Mutational analysis of a minibinder against a Polaribacter GyrI-like protein

The target is a GyrI-like domain-containing protein from Polaribacter. Its site combines helices, strands and loops, and presents aromatic and methionine side chains alongside polar and acidic groups.

The target sequence, possibly one domain of the full protein, is: MKTNTVVKQVETLALAAISYKGKMDAIGAVYDRLVQWAAPKGLINEDTKMVTIYHDSPKTTDSSSLRISACIVLNKPISVEGEITQKTLESTKCLVSSLEITPMQFQQAWEASFAWMLKNGYQKSTIAPFEIYYNNAQEHPENKFIVDLCIPIL

The starting design is a three-helix minibinder of 65 residues: MSWALQLYLLFLFIGLQQAALVVKTEKEKEEIKERYKKMLEEMEKKFGVNLEEEEKKVDEFLERV

Modelled complex:
């Protein structure tokens, strides 16, 4: 898979989030709770963006203890409650790989993005990598996500 | 419907791929198969959708493991 990777400053993102620790396959249930909270507040619409923040690498951390935040981008002030917290991803320089991919291609796409980083002499910062989803893939004719894979760099 | 379904499916398949990396026995492979099929059944009930194609993808993926 060839990546379309550029260096750019990713703008500050205001987020509502549920943070989770566990196995990768349970994050969907976390997102379901996030969507159930967000939908009555008018946050689910044609402009909705969601963000997954990976605080641990699945390559170096026990697969049952991955820290991950499931997030929705806020475009207006919203009160949060319960397990929902407000987060800000401050603007940061990233390697951004912009892709249109299926679920089965995400792992390969991340691997290609990190390989590109190393090949071109960039160093990952301490800021957690994240991905930004721009569409509902169920509405895409090939069930593809329109996604940015973001690696914050020094 | 909904962002929730697409993200359920995304992380189901990412998780399946990761679980397969550490499978060592046919018993473990069958346990993963049952786990992921049960997850798909729960999603079918929750979202009122048919996920037979996704179930076939789980089977086909695990056959190659």
């Amino acid at each position: 898979m060839k990546t379309n990777t550029v260096v750019k400053q990713v703008e500050t993102l205001a987020l509502a989030a549920i943070s989770y620790k566990g196995k990768m396959d349970a994050i969907g249930a976390v997102y379901d709770r996030l969507v159930q909270w967000a939908a009555p507040k008018g946050l689910i619409n044609e402009d909705t963006k969601m963000v997954t923040i990976y605080h641990d690498s699945p390559k170096t951390t026990d697969s049952s203890s991955l820290r991950i935040s499931a997030c929705i981008v806020l475009n207006k002030p919203i009160s949060v409650e319960g397990e929902i917290t407000q987060k800000t991803l401050e603007s940061t320089k990233c390697l951004v790989s912009s892709l249109e991919i299926t679920p089965m291609q995400f792992q390969q796409a991340w691997e290609a993005s990190f390989a590109w980083m190393l090949k071109n002499g960039y160093q990952k910062s301490t800021i957690a990598p994240f991905e930004i989803y721009y569409n509902n893939a169920q509405e895409h004719p090939e069930n593809k996500f329109i996604v940015d894979l973001c690696i914050p760099i020094l | 419907m909904s962002w929730a379904l697409q993200l359920y499916l995304l992380f189901l398949f990412i998780g399946l791929q990761q679980a397969a990396l550490v499978v060592k026995t046919e018993k473990e492979k069958e346990e993963i198969k049952e786990r992921y099929k049960k997850m798909l059944e729960e999603m079918e009930k929750k979202f009122g959708v048919n996920l037979e194609e996704e179930e076939k993808k789980v089977d086909e993926f695990l056959e190659r493991v």

The binder's first helix supplies most of the starting interface. Its second helix approaches target D25 and D32, and its third touches target M104. Each mutant is made from the best design so far, called the template, and is compared with it. All structures and binding effects described here are computed, and only experiment could confirm them.

According to the prediction, the Q17R mutant binds the target far worse than the template. Binder Q17, in the first helix, lies against target M104 and hydrogen bonds to its backbone. Arginine keeps the bond but not the packing, and binder M39 loses contact with target D25. The longer, charged side chain may fit poorly here, although these modest changes do not fully explain so large a loss.

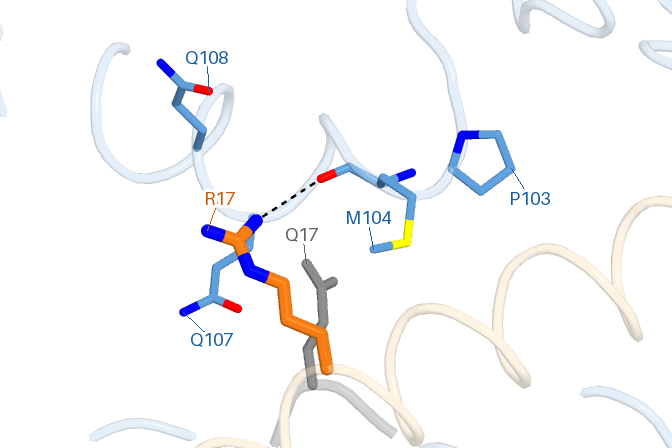
Binder mutation Q17R near target P103, M104 and Q107, with the old side chain in gray, the new one in orange and target residues in blue. Only one of the repeated predictions is pictured each time, with dashes for its possible hydrogen bonds; the text counts only contacts that most of the models share.

The Q6W mutation seems to hurt predicted binding. Binder Q6, early in the first helix, hydrogen bonds to the backbone of target N135 and A137 and rests against N136, A137 and F145. Tryptophan instead touches target P103, A137, Q138 and N143 without hydrogen bonding, while binder F11 loses contact with target Y31. The larger surface apparently does not repay the loss of the amide's polar interactions.

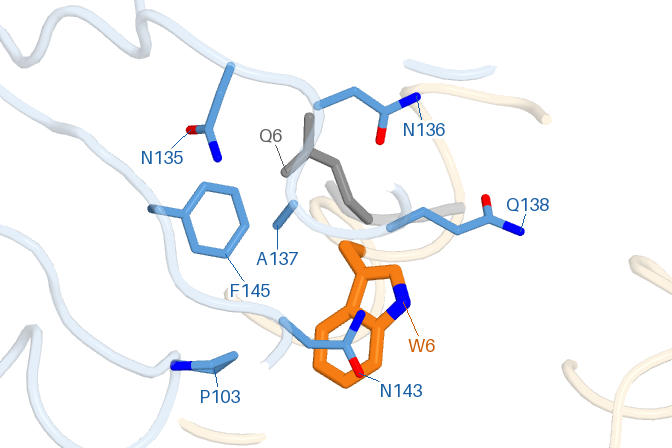
Binder mutation Q6W with target P103, N135, A137, Q138 and F145.

The binder is next changed by A4F, and what follows is a severe impairment of computed binding. Binder A4 sits against D32 and V35 on a target helix, whereas phenylalanine touches only D32. Nearby, binder Q6 loses its hydrogen bonds to the target backbone, which suggests that the ring is too bulky for this space and displaces the start of the first helix.

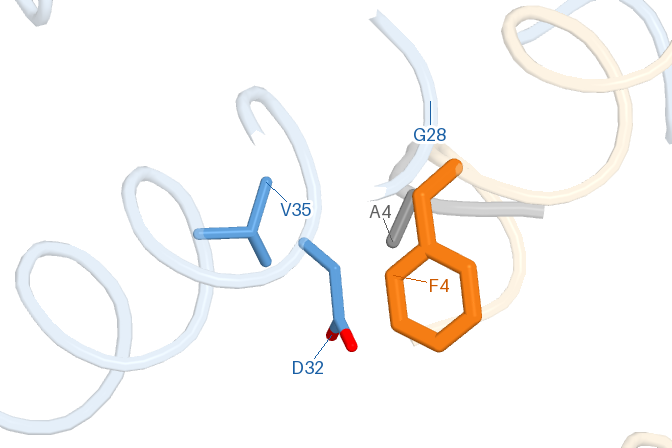
Binder mutation A4F beside target G28, D32 and V35.

Swapping in A4E is predicted to leave the design a much weaker binder. Where alanine meets target D32 and V35, glutamate gives no reliable bound arrangement from which to read contacts. A plausible cause is that its carboxylate is repelled by the aspartate and poorly solvated beside the valine.

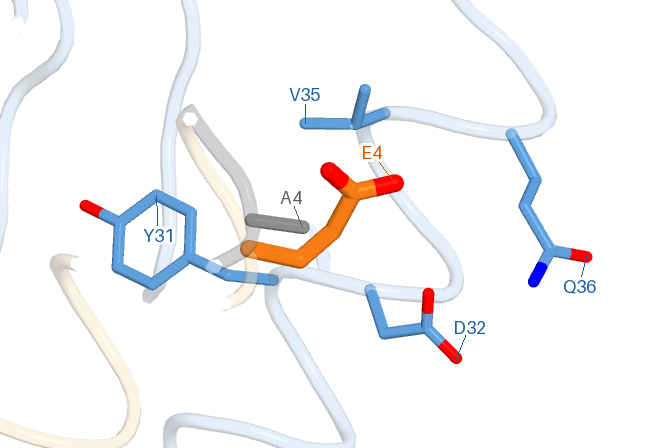
Binder mutation A4E beside target Y31, D32, V35 and Q36.

Once Q6L is introduced, binding is expected to fall sharply relative to the template. Of the glutamine's partners, leucine retains only target F145, and binder W3 also loses contact with target N136. Leucine is close to glutamine in size but has no side-chain group able to bond to the target backbone. Together with Q6W, this points to a need for polarity at binder position 6.

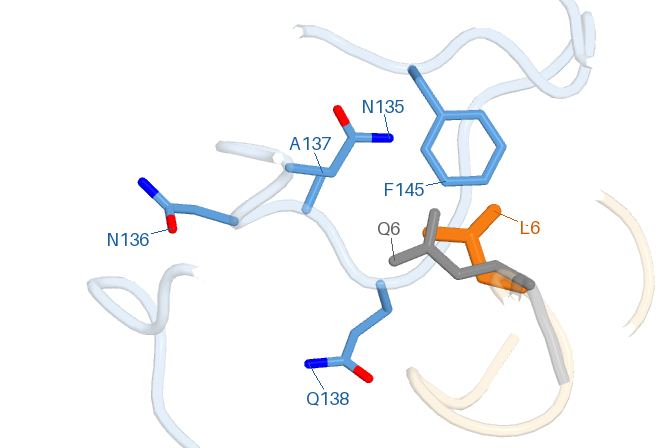
Binder mutation Q6L with target N135, N136, A137 and F145.

The prediction for L10Q is far poorer binding than the template's. Binder L10, in the middle of the first helix, nestles among target P103, F106, Y133 and F145, and the mutant cannot be placed on the target with confidence. These rings form a largely nonpolar pocket, where an amide would probably shed its water with little compensation.

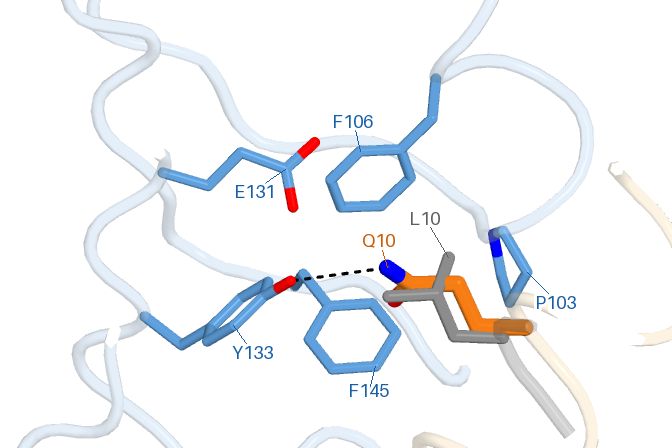
Binder mutation L10Q among target P103, F106, Y133 and F145.

W3K appears to do serious harm to modelled binding. Binder W3 spreads its indole across target T48, M50, Y133, N135 and N136, whereas the lysine mutant has no dependable bound structure. A narrow, flexible, charged side chain is presumably a poor substitute for that broad surface.

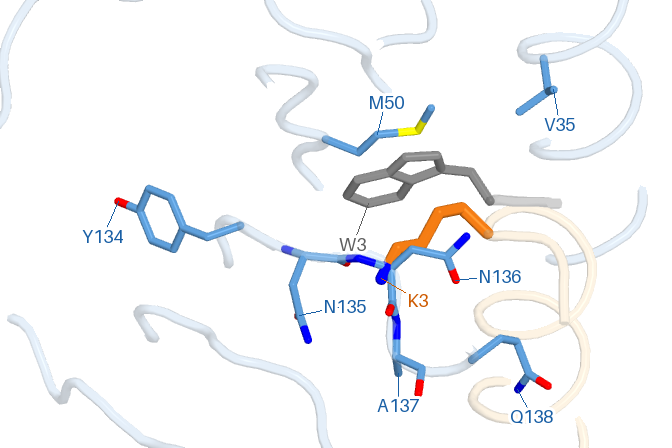
Binder mutation W3K, laid onto the template's pose, near target M50, N135 and N136.

With the binder changed by L12F, the predicted result is enhanced binding. Neither leucine nor phenylalanine at this first-helix position makes a lasting contact with the target, so the contacts do not explain the gain. An effect on the binder's own packing is possible but conjectural. The L12F mutant replaces the starting design as the template.

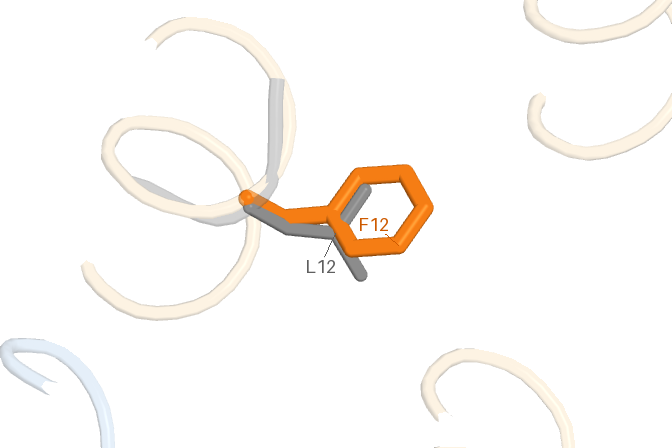
Binder mutation L12F, with no target residue close enough to be drawn.

Introducing Y8A is expected to make the design a weaker binder. Binder Y8 lies along a target helix at G28, A29 and D32, of which alanine reaches only G28. Binder F11 also loses its packing against target Y31, as does binder Y36 against target D25, although binder L7 gains target M50. The tyrosine ring may both cover the target helix and help to seat its neighbours.

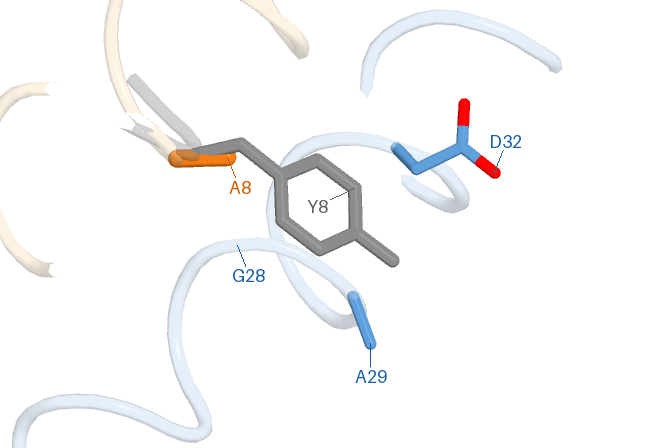
Binder mutation Y8A facing target G28, A29 and D32.

For the F11W mutant, computed binding drops far below that of the template. Binder F11 occupies a hydrophobic pocket formed by target M24, I27, Y31, T52 and Y54. With tryptophan, no convincing complex emerges. Aromatic character alone seems insufficient, and the larger indole probably exceeds the room available.

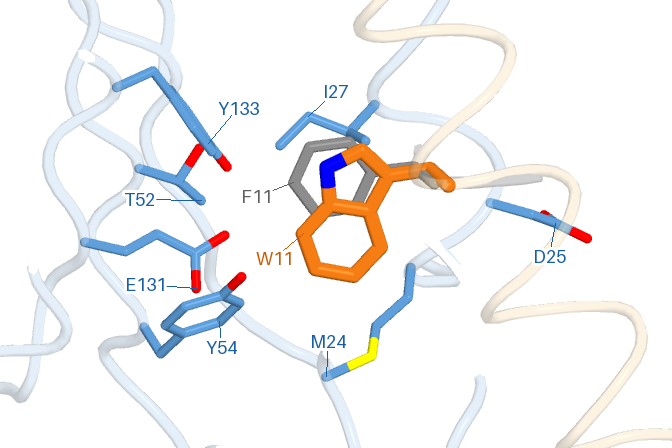
Binder mutation F11W among target M24, I27, T52 and Y54.

By the prediction, the I14M mutant binds better than the template. Methionine touches the same target residues as isoleucine, M24 and F106, while new contacts appear between binder L5 and target Q138 and between binder Q17 and target Q107. An unbranched, flexible side chain may adapt better to this nonpolar patch and let the first helix settle. I14M joins L12F in the template.

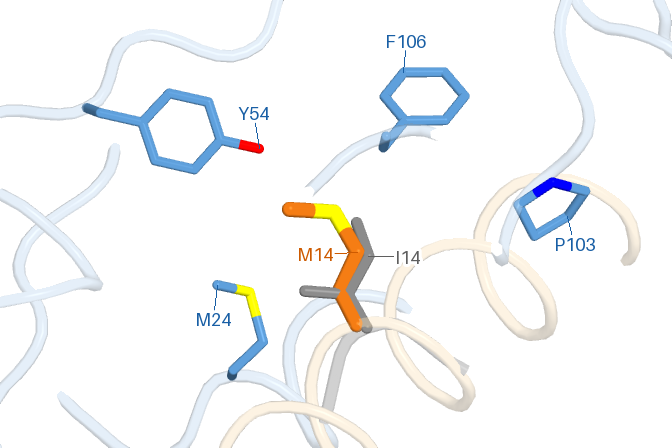
Binder mutation I14M with target M24, Y54, P103 and F106.

F11R seems to damage predicted binding severely. The phenyl ring that lies against target M24, I27 and Y54 gives way to a charged guanidinium group, and the binder's placement becomes uncertain. Burying that charge is likely to be costly. Read alongside F11W, the result suggests that the pocket selects for both size and hydrophobicity.

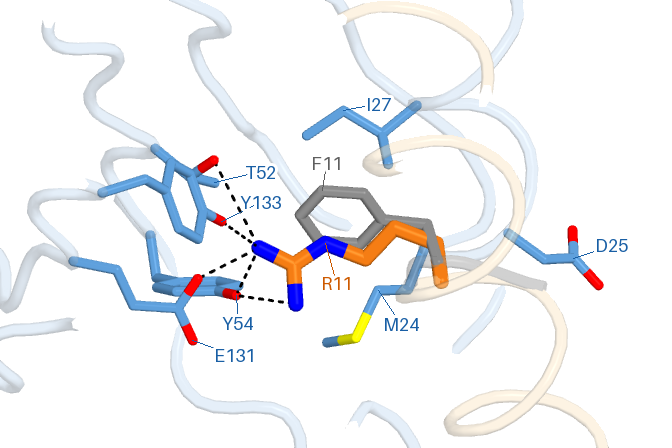
Binder mutation F11R among target M24, I27, Y54 and E131.

The binder is then altered by W3N, and a large loss of computed binding follows. No trustworthy complex is obtained, and asparagine is probably too small to span the target surface from M50 to N136 as tryptophan does. Since a charged and a neutral replacement both fare badly, loss of the indole is the simplest shared explanation.

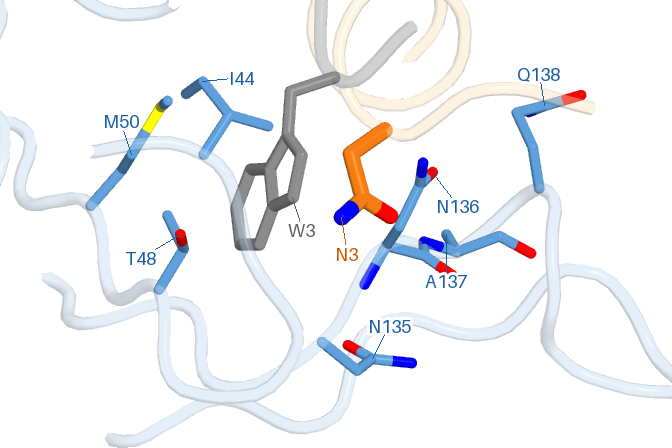
Binder mutation W3N, laid onto the template's pose, near target T48, M50, N135 and N136.

Swapping in Q6N is predicted to leave an about equally good binder. Asparagine preserves the hydrogen bonds to the backbone of target N135 and A137 and the packing against N136, A137 and F145. Binder S2 gains a backbone hydrogen bond to target N136, while the contacts that appeared with I14M disappear. Set against leucine and tryptophan, this suggests that the amide matters more than its exact reach. The template keeps Q6.

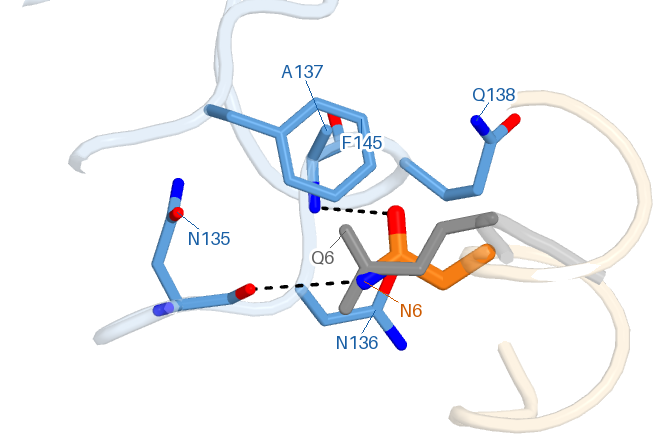
Binder mutation Q6N with target N135, N136, A137 and F145.

Once A4V is in place, binding is expected to increase relative to the template. In this template binder A4 touches only target D32, and valine reaches V35 as well. Binder Q6 rearranges, giving up its hydrogen bond to target N135 for one to Q138. Valine plausibly fills a small nonpolar space without the bulk of phenylalanine or the charge of glutamate. A4V is carried forward.

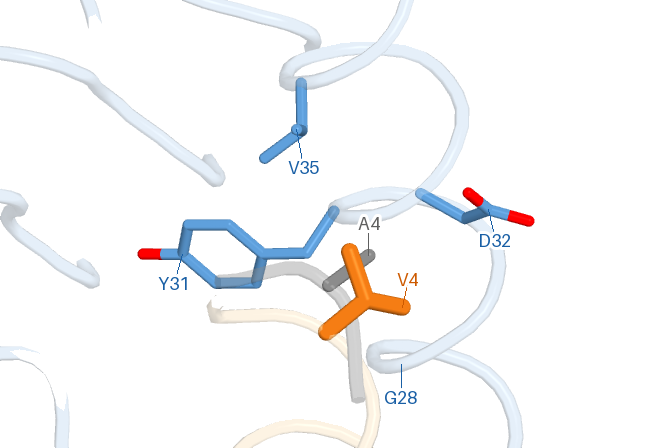
Binder mutation A4V beside target G28, Y31, D32 and V35.

According to the prediction, the K46A mutant binds less well than the template. Binder K46, in the second helix, forms a salt bridge with target D32, whereas alanine makes no persistent contact. Some packing is also lost elsewhere, including that of binder F11 against target Y31. The charge pair probably helps to hold the binder in position.

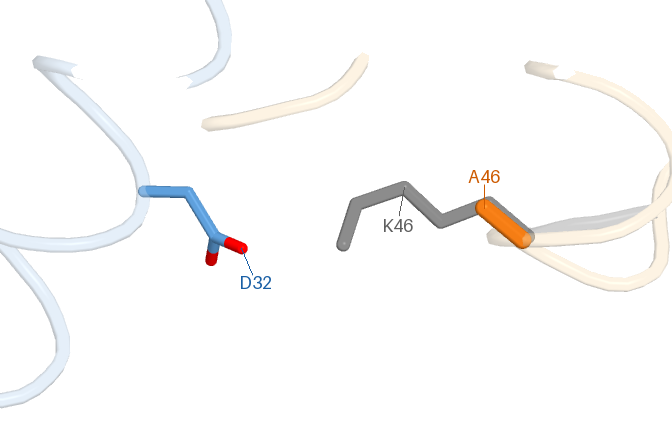
Binder mutation K46A opposite target D32.

G15S seems to matter little for predicted binding. Binder G15, in the first helix, only grazes target M24 and D25, while serine rests against D25 and hydrogen bonds to it. However, binder Y36 loses its own hydrogen bond and packing with that aspartate, so one interaction may simply replace another. The template keeps G15.

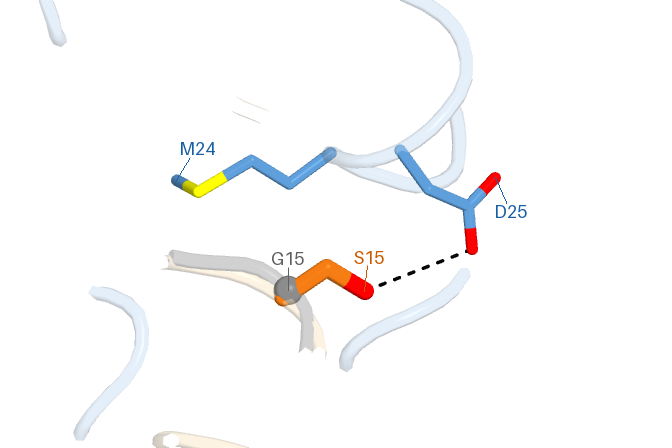
Binder mutation G15S near target M24 and D25.

The best design overall is A4V+L12F+I14M, which is predicted to bind far better than the starting design, with a confidently modelled interface. Its sequence is: MSWVLQLYLLFFFMGLQQAALVVKTEKEKEEIKERYKKMLEEMEKKFGVNLEEEEKKVDEFLERV

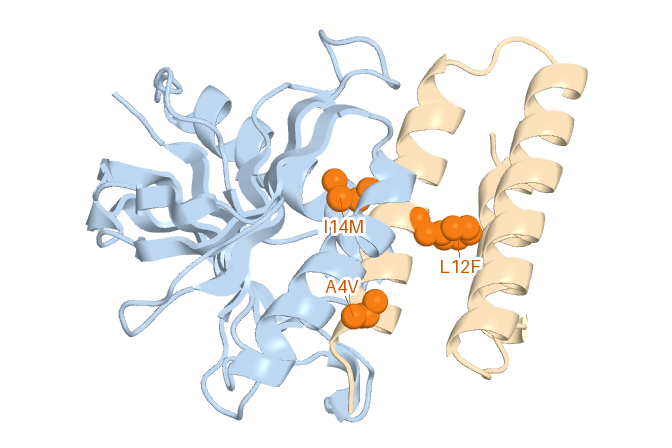
The whole final complex, with the target in pale blue, the binder in pale orange and the side chains that differ from the start as orange spheres.

Against this target, the predictions favor a helix with a closely fitted hydrophobic face. Binder W3, L10 and F11 appear to carry the interface, with a broad indole over target M50 and Y133, an aliphatic side chain against target F106 and F145, and a phenyl ring in the pocket around target I27 and Y54. Around them, the binder does best with a compact valine at position 4, tyrosine rather than alanine at 8, and a flexible methionine at 14. Phenylalanine is favored at binder position 12 despite making no steady target contact.

Among the polar positions, the predictions favor an amide, either glutamine or asparagine, at binder position 6, and a lysine at 46 to pair with target D32. They disfavor charged or polar replacements at binder positions 3, 10 and 11, oversized rings at 4 and 11, an acid at 4, hydrophobic replacements at 6, and arginine at 17.